Engineer: The target is a phage tail assembly protein from Bacillota: MPQSNEYLIQFKKPYTFEGNEHTEVDLSNLENLTTGDLIRADGQFGESGQFAVMNEMTTGYACILAAKATGKPVEFFQQLPAVEGVKVKRVVMGFFNA

The starting design is an antibody Fv: VH: QVQLVQSGAEVKKPGASVKVSCKAFGYTFTRRYIHWVRQAPGQGLEWVGWIRPRNGNTNYAQKFQGRVTMTRDTSISTAYMELSRLRSDDTAVYYCARYNIVDGLLDIWGQGTMVTVSS VL: DIQMTQSPSSVSASVGDRVTIACRASESIFDFLNWYQQRPGKAPQLLIYAADLLESGVPSRFSGSGSGTDFTLTINSLQPEDFATYYCQQDHHGRITFGGGTKLEIK

Computed backbone of the complex, before any changes:
């Protein structure tokens, strides 16, 4: 039983995406991703012209997985202020250290 | 309530090893990294390294590479730090602390374990 | 690894005074700088995170500022319980660095 959601990122300032204001994003569904989701993320990452032995170490791959975990478009994460994007990357990289 | 409880004070001779334990209460032990930080008497805080209890992965400060080993026993929610080939300048209070990955901080600290290295 | 330079190393002050403590990172850390308070004989406790956000229960006389490489902690109207040592801290890919500490002593 955690007292707080360790996958919840509360934005320092409200973030406007596609005309809607967002104050947070919850990445807890990363734990529910399947091997199939990872295979599709690898494919999507490769289509961007990027390929790395350890894709999970890149910001681009982190955005793809965050999108899959939340059901949000990848652009939601790509357009975050950099300080918020770093938090997303930290959470995703922590997941892969599993 | 969330807390980390550490093993008691140790007195060791130079060249020996010490193993400090850190038992977690009030949260799911495997969901958070544990960091170890030491503090020599009258000195500042020095990061030793971290362990991820879920899988046992570790990362050590360069200074301790080759002398420190961090382990855990998930069945009793306990992390361990072992430091070998002790020297007098390893005399310090050793803390375990729980990591908040989102903000990059240590939110819950153990009470500390004094390790004294003297001949 | 990122080096954190903290100044001054000590300061003497009286109850009611205003104190400012500086912390400098060797490269930009955005606003990912945290401050801890350590009372004698106790473990450190989180005081401020993300440069300027107060941890729950921290009195409003504490404030933080800065971004990039230069950060400050300010204590307005010092109270007896504020005489402690203060540390800044950063985290770079899970690797933590602390400043050298600032001991705040009663004058």
């Amino acid at each position: 039983m955690p007292q707080s959601n360790e996958y919840l990122i509360q934005f320092k300032k409200p973030y406007t995406f596609e005309g809607n204001e967002h104050t947070e994003v919850d990445l807890s569904n990363l734990e529910n991703l399947t091997t199939g989701d990872l295979i599709r993320a690898d494919g999507q990452f490769g289509e961007s012209g990027q390929f790395a032995v350890m894709n999970e170490m890149t910001t681009g791959y982190a955005c793809i997985l965050a999108a899959k975990a939340t059901g949000k478009p990848v652009e939601f994460f790509q357009q975050l202020p950099a300080v918020e994007g770093v938090k997303v990357k930290r959470v995703v990289m922590g997941f892969f250290n599993a | 309530q969330v807390q980390l409880v550490q093993s008691g004070a140790e007195v060791k001779k130079p060249g020996a090893s010490v193993k400090v334990s850190c038992k977690a209460f009030g949260y799911t032990f495997t969901r958070r990294y544990i960091h170890w930080v030491r503090q020599a008497p009258g000195q500042g805080l020095e990061w030793v390294g971290w362990i991820r209890p879920r899988n046992g992965n570790t990362n050590y400060a360069q200074k301790f590479q080759g002398r420190v080993t961090m382990t855990r026993d998930t069945s009793i929610s306990t992390a361990y730090m072992e430091l070998s080939r002790l020297r007098s300048d390893d005399t310090a209070v050793y803390y375990c602390a729980r990591y908040n990955i989102v903000d990059g901080l240590l939110d819950i600290w153990g009470q500390g374990t004094m390790v004294t290295v003297s001949s | 690894d990122i080096q954190m330079t903290q100044s001054p190393s000590s300061v003497s002050a009286s109850v009611g005074d205003r104190v400012t403590i500086a912390c400098r990172a060797s490269e930009s850390i955005f606003d990912f700088l945290n401050w801890y308070q350590q009372r004698p004989g106790k473990a450190p406790q989180l005081l401020i995170y993300a440069a300027d956000l107060l941890e729950s229960g921290v009195p409003s006389r504490f404030s933080g500022s800065g971004s990039g490489t230069d950060f400050t902690l300010t204590i307005n109207s010092l109270q007896p319980e504020d005489f402690a040592t203060y540390y800044c801290q950063q985290d770079h890919h899970g690797r933590i660095t602390f400043g050298g500490g600032t001991k705040l002593e009663i004058k």

How does it sit?

Analyst: All structures and binding effects here come from computational prediction, not laboratory measurement. Numbering is sequential along each chain.

Heavy-chain I101 and V102 meet the target helix around R90, while heavy-chain arginines pair with target E6 and E31. Light-chain F30 and F32 cover target A82 to R90, and light-chain D31 and D52 pair with target K12.

Engineer: What about heavy-chain R54Y? The arginine forms a salt bridge with target E31.

Analyst: The swap is predicted to be deleterious. No reliable pose emerges, but losing the charge pair is a plausible cause.

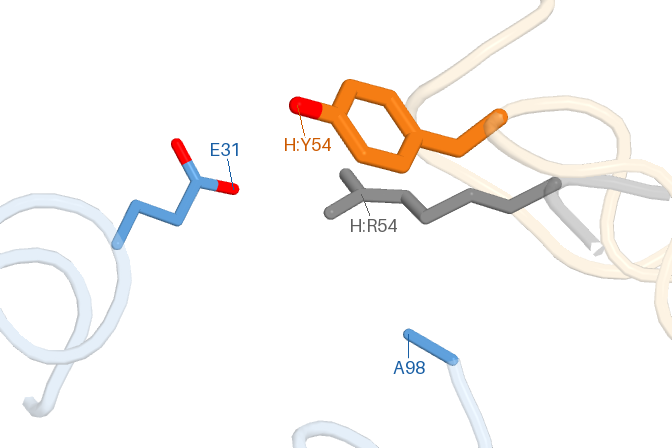
Heavy-chain R54Y near target E31 and A98, with the old side chain gray, the new one orange and target residues blue. Only one of the repeated predictions is pictured each time, with dashes for its possible hydrogen bonds; the text goes by what most predictions agree on, which may be fewer bonds.

Engineer: And heavy-chain R31K/N55W? R31 also pairs with target E31, and N55 rests on target A98.

Analyst: The prediction is neutral, so the starting design stays. Lysine preserves the salt bridge and tryptophan only grazes target N97, so the added bulk apparently gains little.

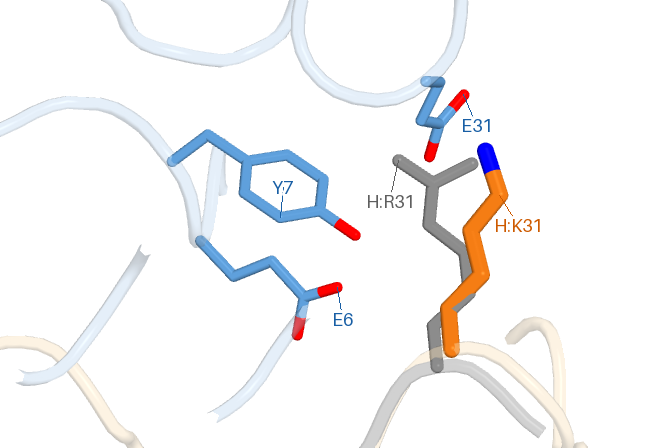
Heavy-chain R31K with target E6, Y7 and E31.

Engineer: Take heavy-chain N100H/V102A. N100 has no stable contact, while V102 touches target I9 and K87 and hydrogen-bonds through its backbone to target R90.

Analyst: This candidate is predicted to be beneficial and becomes the best design so far. Histidine lies against target P2 and E6 and bonds to the Q3 backbone, while alanine keeps the R90 bond. Heavy-chain I101 gains contacts with target E6 and G94, though heavy-chain R54 loses its salt bridge. The loop may seat better, but neither swap can be credited alone.

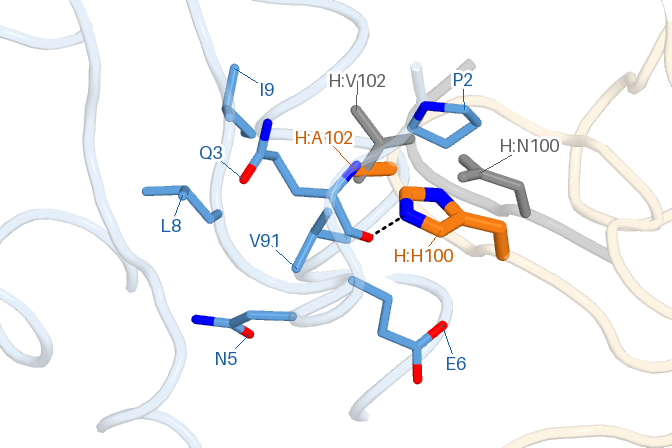
Heavy-chain N100H/V102A with target P2, Q3, E6 and I9.

Engineer: How does heavy-chain Y33K/Y99L fare? Y33 bonds to the backbone of target G94, and Y99 skims target E6 and R90.

Analyst: It is predicted to be strongly deleterious. The pose is uncertain, so contacts cannot explain this, although removing both rings might leave the loops poorly supported.

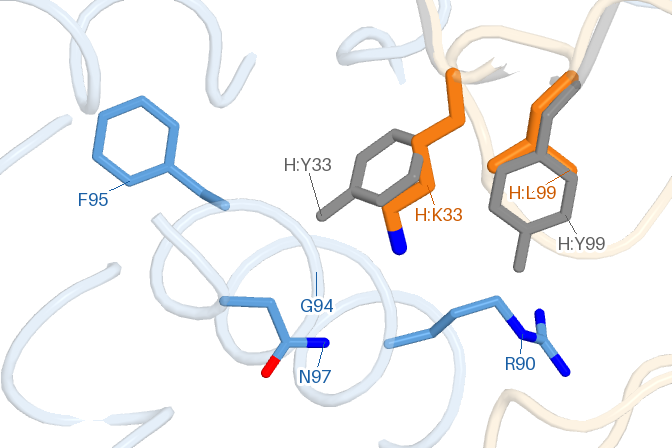
Heavy-chain Y33K/Y99L laid onto the earlier design's pose, with target R90, G94, F95 and N97.

Engineer: What of heavy-chain R31T/R32S? R31 now brushes target E6, while R32 lies against it in a salt bridge.

Analyst: A deleterious effect is predicted. Threonine makes a backbone bond with target E6, but serine hardly reaches target S4 and E6. Heavy-chain R52 takes over the salt bridge, while heavy-chain H100 and I101 each lose an E6 contact, suggesting a poorer fit around that glutamate.

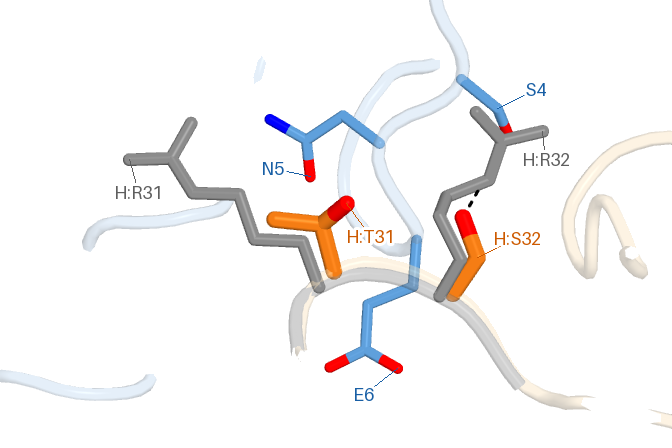
Heavy-chain R31T/R32S, with the old binder laid onto the new pose beside target S4, N5 and E6.

Engineer: And heavy-chain R52F/Y99F? R52 touches target F95 and A98 and bonds to the F95 backbone; Y99 has only glancing contacts.

Analyst: That pair is predicted to be neutral and is not kept. F52 still touches target A98, and F99 has no steady partner. A bond regained between light-chain D91 and target R90 may offset the losses.

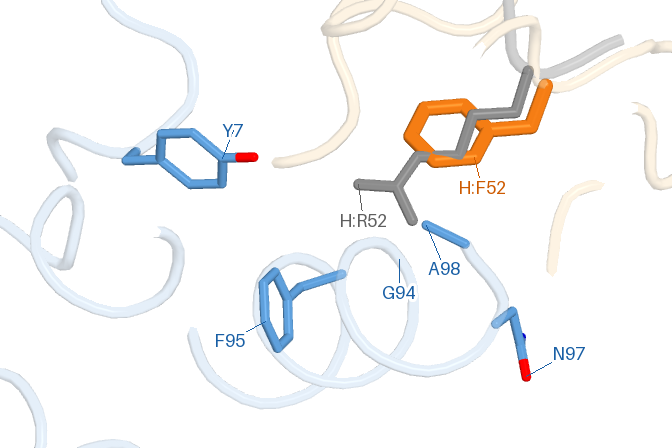
Heavy-chain R52F with target G94, F95, N97 and A98.

Engineer: Consider heavy-chain I101E. The isoleucine nestles among target E6, Y7, R90, V91 and G94.

Analyst: The prediction is strongly deleterious, with no dependable pose. This largely nonpolar patch probably cannot compensate for stripping water from a carboxylate.

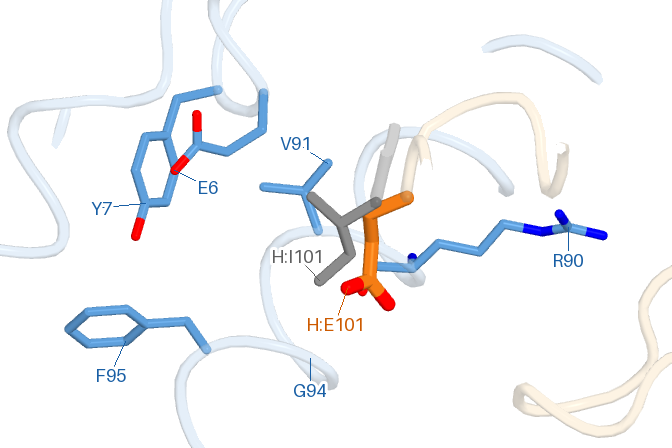
Heavy-chain I101E with target E6, Y7, R90, V91 and G94.

Engineer: What about heavy-chain Y33H with light-chain F32P? Y33 bonds to target G94, and F32 covers target V83, V86, K87 and R90.

Analyst: Together they are predicted to be neutral, so neither is retained. Histidine makes no lasting contact and proline touches only target R90. New polar links, including a salt bridge from heavy-chain D103 to target K87, may compensate.

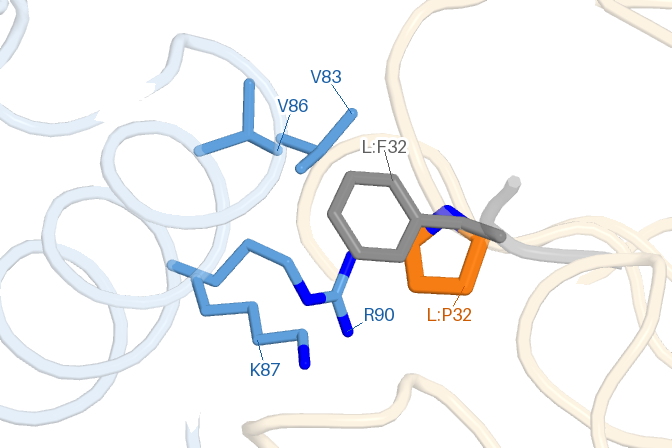
Light-chain F32P with target V83, V86, K87 and R90.

Engineer: And heavy-chain D103Y? The aspartate just reaches target P2, K87 and R90.

Analyst: Neutral is the prediction, leaving the best design so far unchanged. Tyrosine leans on target P2 and K87, but heavy-chain A102 loses its bond to target R90 as light-chain D91 gains one. The changes seem to cancel.

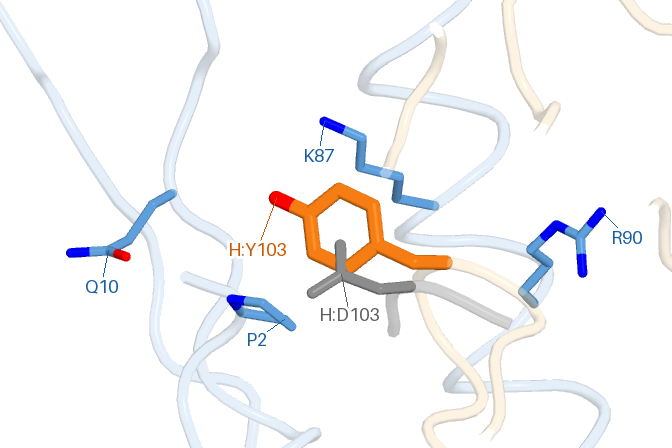
Heavy-chain D103Y with target P2, Q10, K87 and R90.

Engineer: How about heavy-chain Y33F with light-chain F32S? Again, Y33 bonds to target G94 and F32 spans target V83 to R90.

Analyst: This candidate is predicted to be strongly beneficial, and both swaps carry forward. Heavy-chain F33 and W50 settle against target A98, whose backbone bonds to heavy-chain R52. Light-chain S32 hydrogen-bonds to target R90. A nonpolar ring may suit the alanine and a small hydroxyl the arginine, but their contributions cannot be separated.

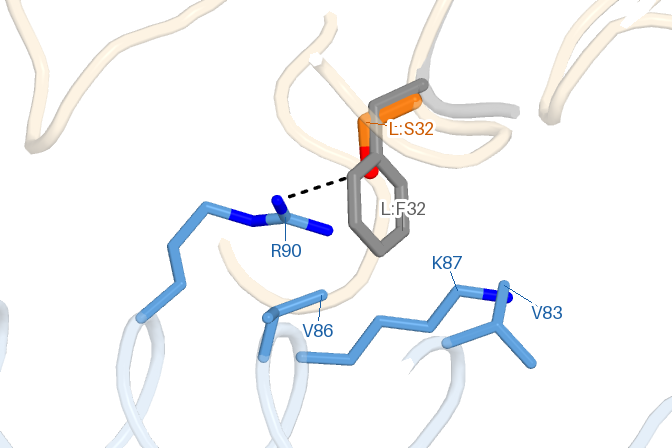
Light-chain F32S with target V83, V86, K87 and R90.

Engineer: What does heavy-chain D103Y do on this background, where the aspartate grazes target P2 and R90?

Analyst: Here it is predicted to be beneficial and joins the best design so far. The ring again meets target P2 and K87, but the residue now also bonds to the target Q10 backbone. Heavy-chain R32 and R98 bond to target Q3, and heavy-chain R54 regains target E31. The swap's value appears to depend on how its neighbours position the loop.

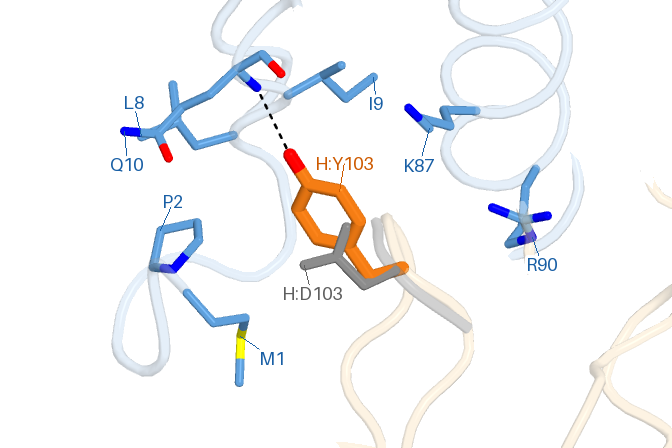
Heavy-chain D103Y with target M1, P2, Q10 and K87.

Engineer: Take heavy-chain R31K/Y103D. R31 skims target E6 and Y7, while Y103 holds target P2, Q10 and K87.

Analyst: The pair is predicted to be deleterious. Both replacements make only faint contacts, and those newly gained arginine links disappear. Losing tyrosine is the likelier cause, since that reverses the preceding swap.

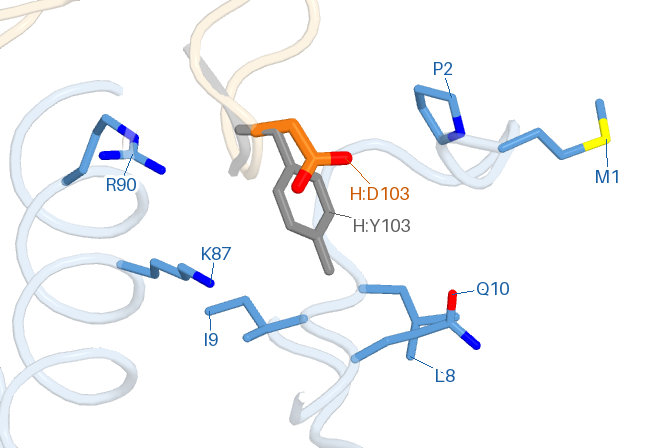
Heavy-chain Y103D with target P2, Q10, K87 and R90.

Engineer: And light-chain D31E/Y49V? D31 pairs with target K12 and K87. Y49, in the framework, rests on target M1 and bonds to its backbone.

Analyst: A strongly deleterious effect is predicted. Glutamate keeps the target K12 bridge and touches V83 but loses the K87 bridge, while valine shifts to target P2. Either loss could matter.

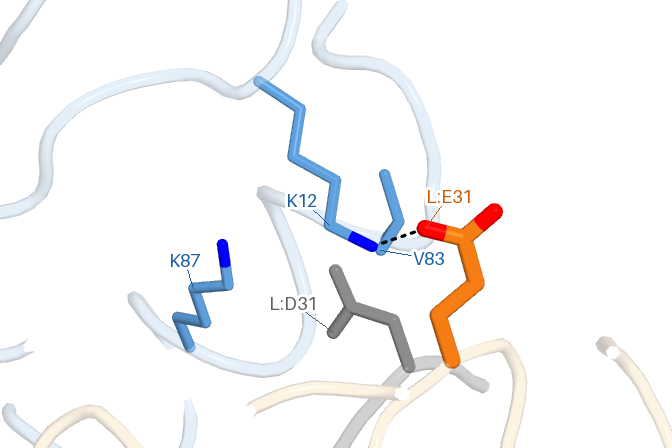
Light-chain D31E with target K12, V83 and K87.

Engineer: What about heavy-chain R54F with light-chain Y49W? The old residues hold target E31 and M1, respectively.

Analyst: This candidate is predicted to be deleterious. Phenylalanine finds no steady partner, and tryptophan sits on target P2 instead of M1. Ring packing presumably cannot replace the lost polar bonds.

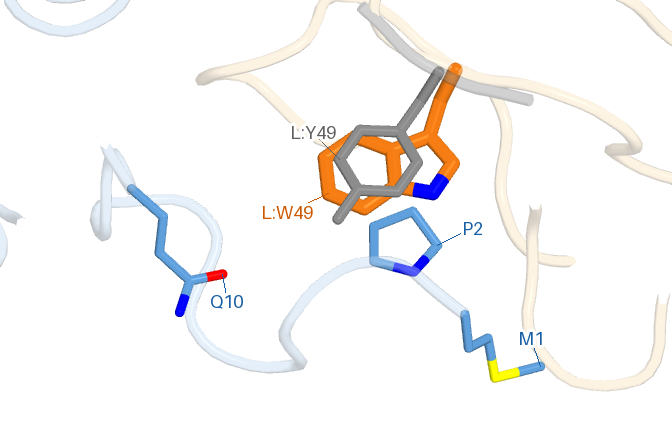
Light-chain Y49W with target M1, P2 and Q10.

Engineer: Consider light-chain S32N/Y49A. S32 bonds to target R90, and Y49 to target M1.

Analyst: The prediction is deleterious. Asparagine preserves the R90 bond, whereas alanine meets target P2 and heavy-chain H100 also loses target M1. That suggests the cost lies around M1.

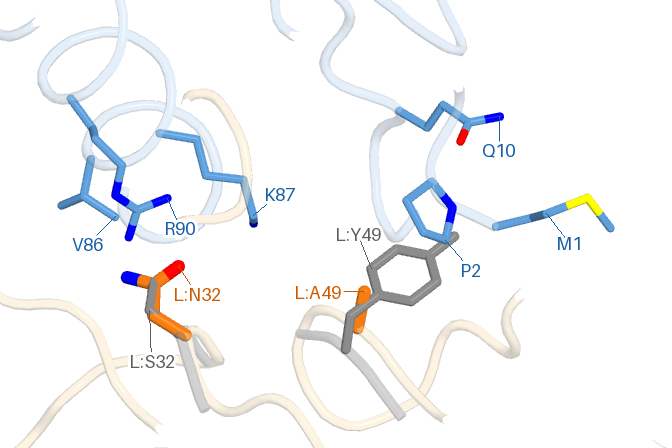
Light-chain S32N/Y49A with target M1, P2, K87 and R90.

Engineer: How does heavy-chain A102R/Y103S fare? The A102 backbone bonds to target E6 and R90, and Y103 engages target P2, Q10 and K87.

Analyst: It is predicted to be strongly deleterious. Arginine reaches target L8 and I9 and keeps the R90 bond but loses the E6 bond. Serine only brushes target P2 and R90. Crowding and the missing ring may both contribute.

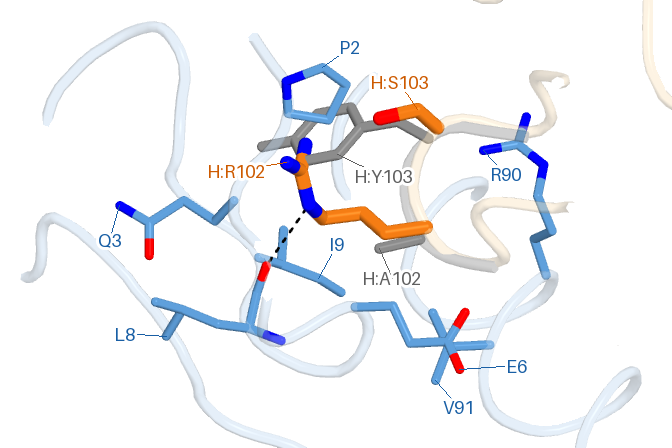
Heavy-chain A102R/Y103S with target P2, E6, L8, I9 and R90.

Engineer: And light-chain F30M/Y49F? F30 covers target A82, V83 and V86, and Y49 holds target M1.

Analyst: These swaps are predicted to be strongly deleterious. Methionine covers the same patch, but F49 merely grazes target Q10, and heavy-chain H100 and L105 lose target M1. The tyrosine hydroxyl may secure the target's N-terminus, although no candidate changes light-chain Y49 alone.

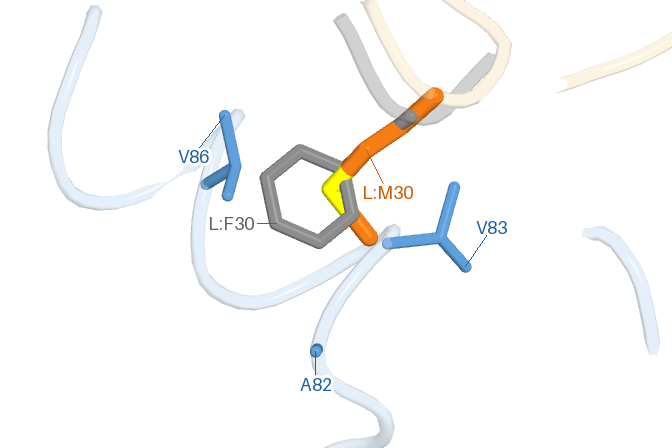
Light-chain F30M with target A82, V83 and V86.

Engineer: Which design ranks best overall?

Analyst: It carries heavy-chain Y33F/N100H/V102A/D103Y and light-chain F32S, together predicted to be strongly beneficial over the start, with a confidently modelled interface: VH: QVQLVQSGAEVKKPGASVKVSCKAFGYTFTRRFIHWVRQAPGQGLEWVGWIRPRNGNTNYAQKFQGRVTMTRDTSISTAYMELSRLRSDDTAVYYCARYHIAYGLLDIWGQGTMVTVSS VL: DIQMTQSPSSVSASVGDRVTIACRASESIFDSLNWYQQRPGKAPQLLIYAADLLESGVPSRFSGSGSGTDFTLTINSLQPEDFATYYCQQDHHGRITFGGGTKLEIK

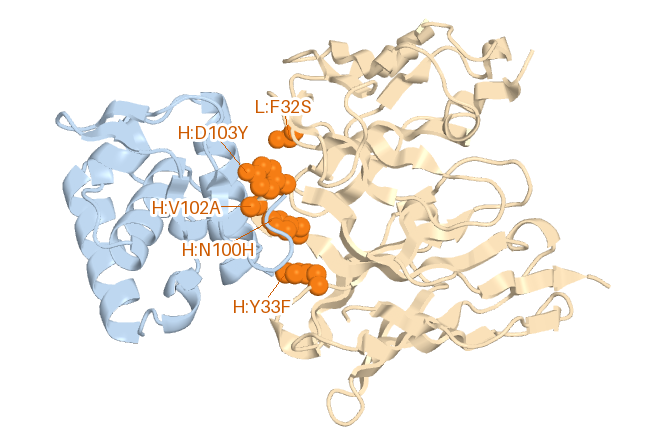
The whole final complex, with the target pale blue, the binder pale orange and side chains that differ from the start as orange spheres.

Engineer: What does this target want from a binder?

Analyst: The predictions favor a heavy-chain loop linking the target's N-terminal stretch to its R90 helix. That means histidine at 100 against target M1 to E6, hydrophobic isoleucine at 101 by target Y7 and V91, a small residue at 102 bonding through its backbone, and tyrosine at 103 where it can reach target Q10.

Around that loop, they favor heavy-chain arginines at 32 and 54 for target E6 and E31, and light-chain aspartate at 31 for target K12 and K87. Heavy-chain phenylalanine at 33 and light-chain serine at 32 are favored as a pair, facing target A98 and R90.

They disfavor a negative charge at heavy-chain 101, removing those arginines, or trading the heavy-chain 103 ring for a short polar side chain. They also favor keeping light-chain Y49 on target M1, since every candidate replacing it is predicted to be deleterious.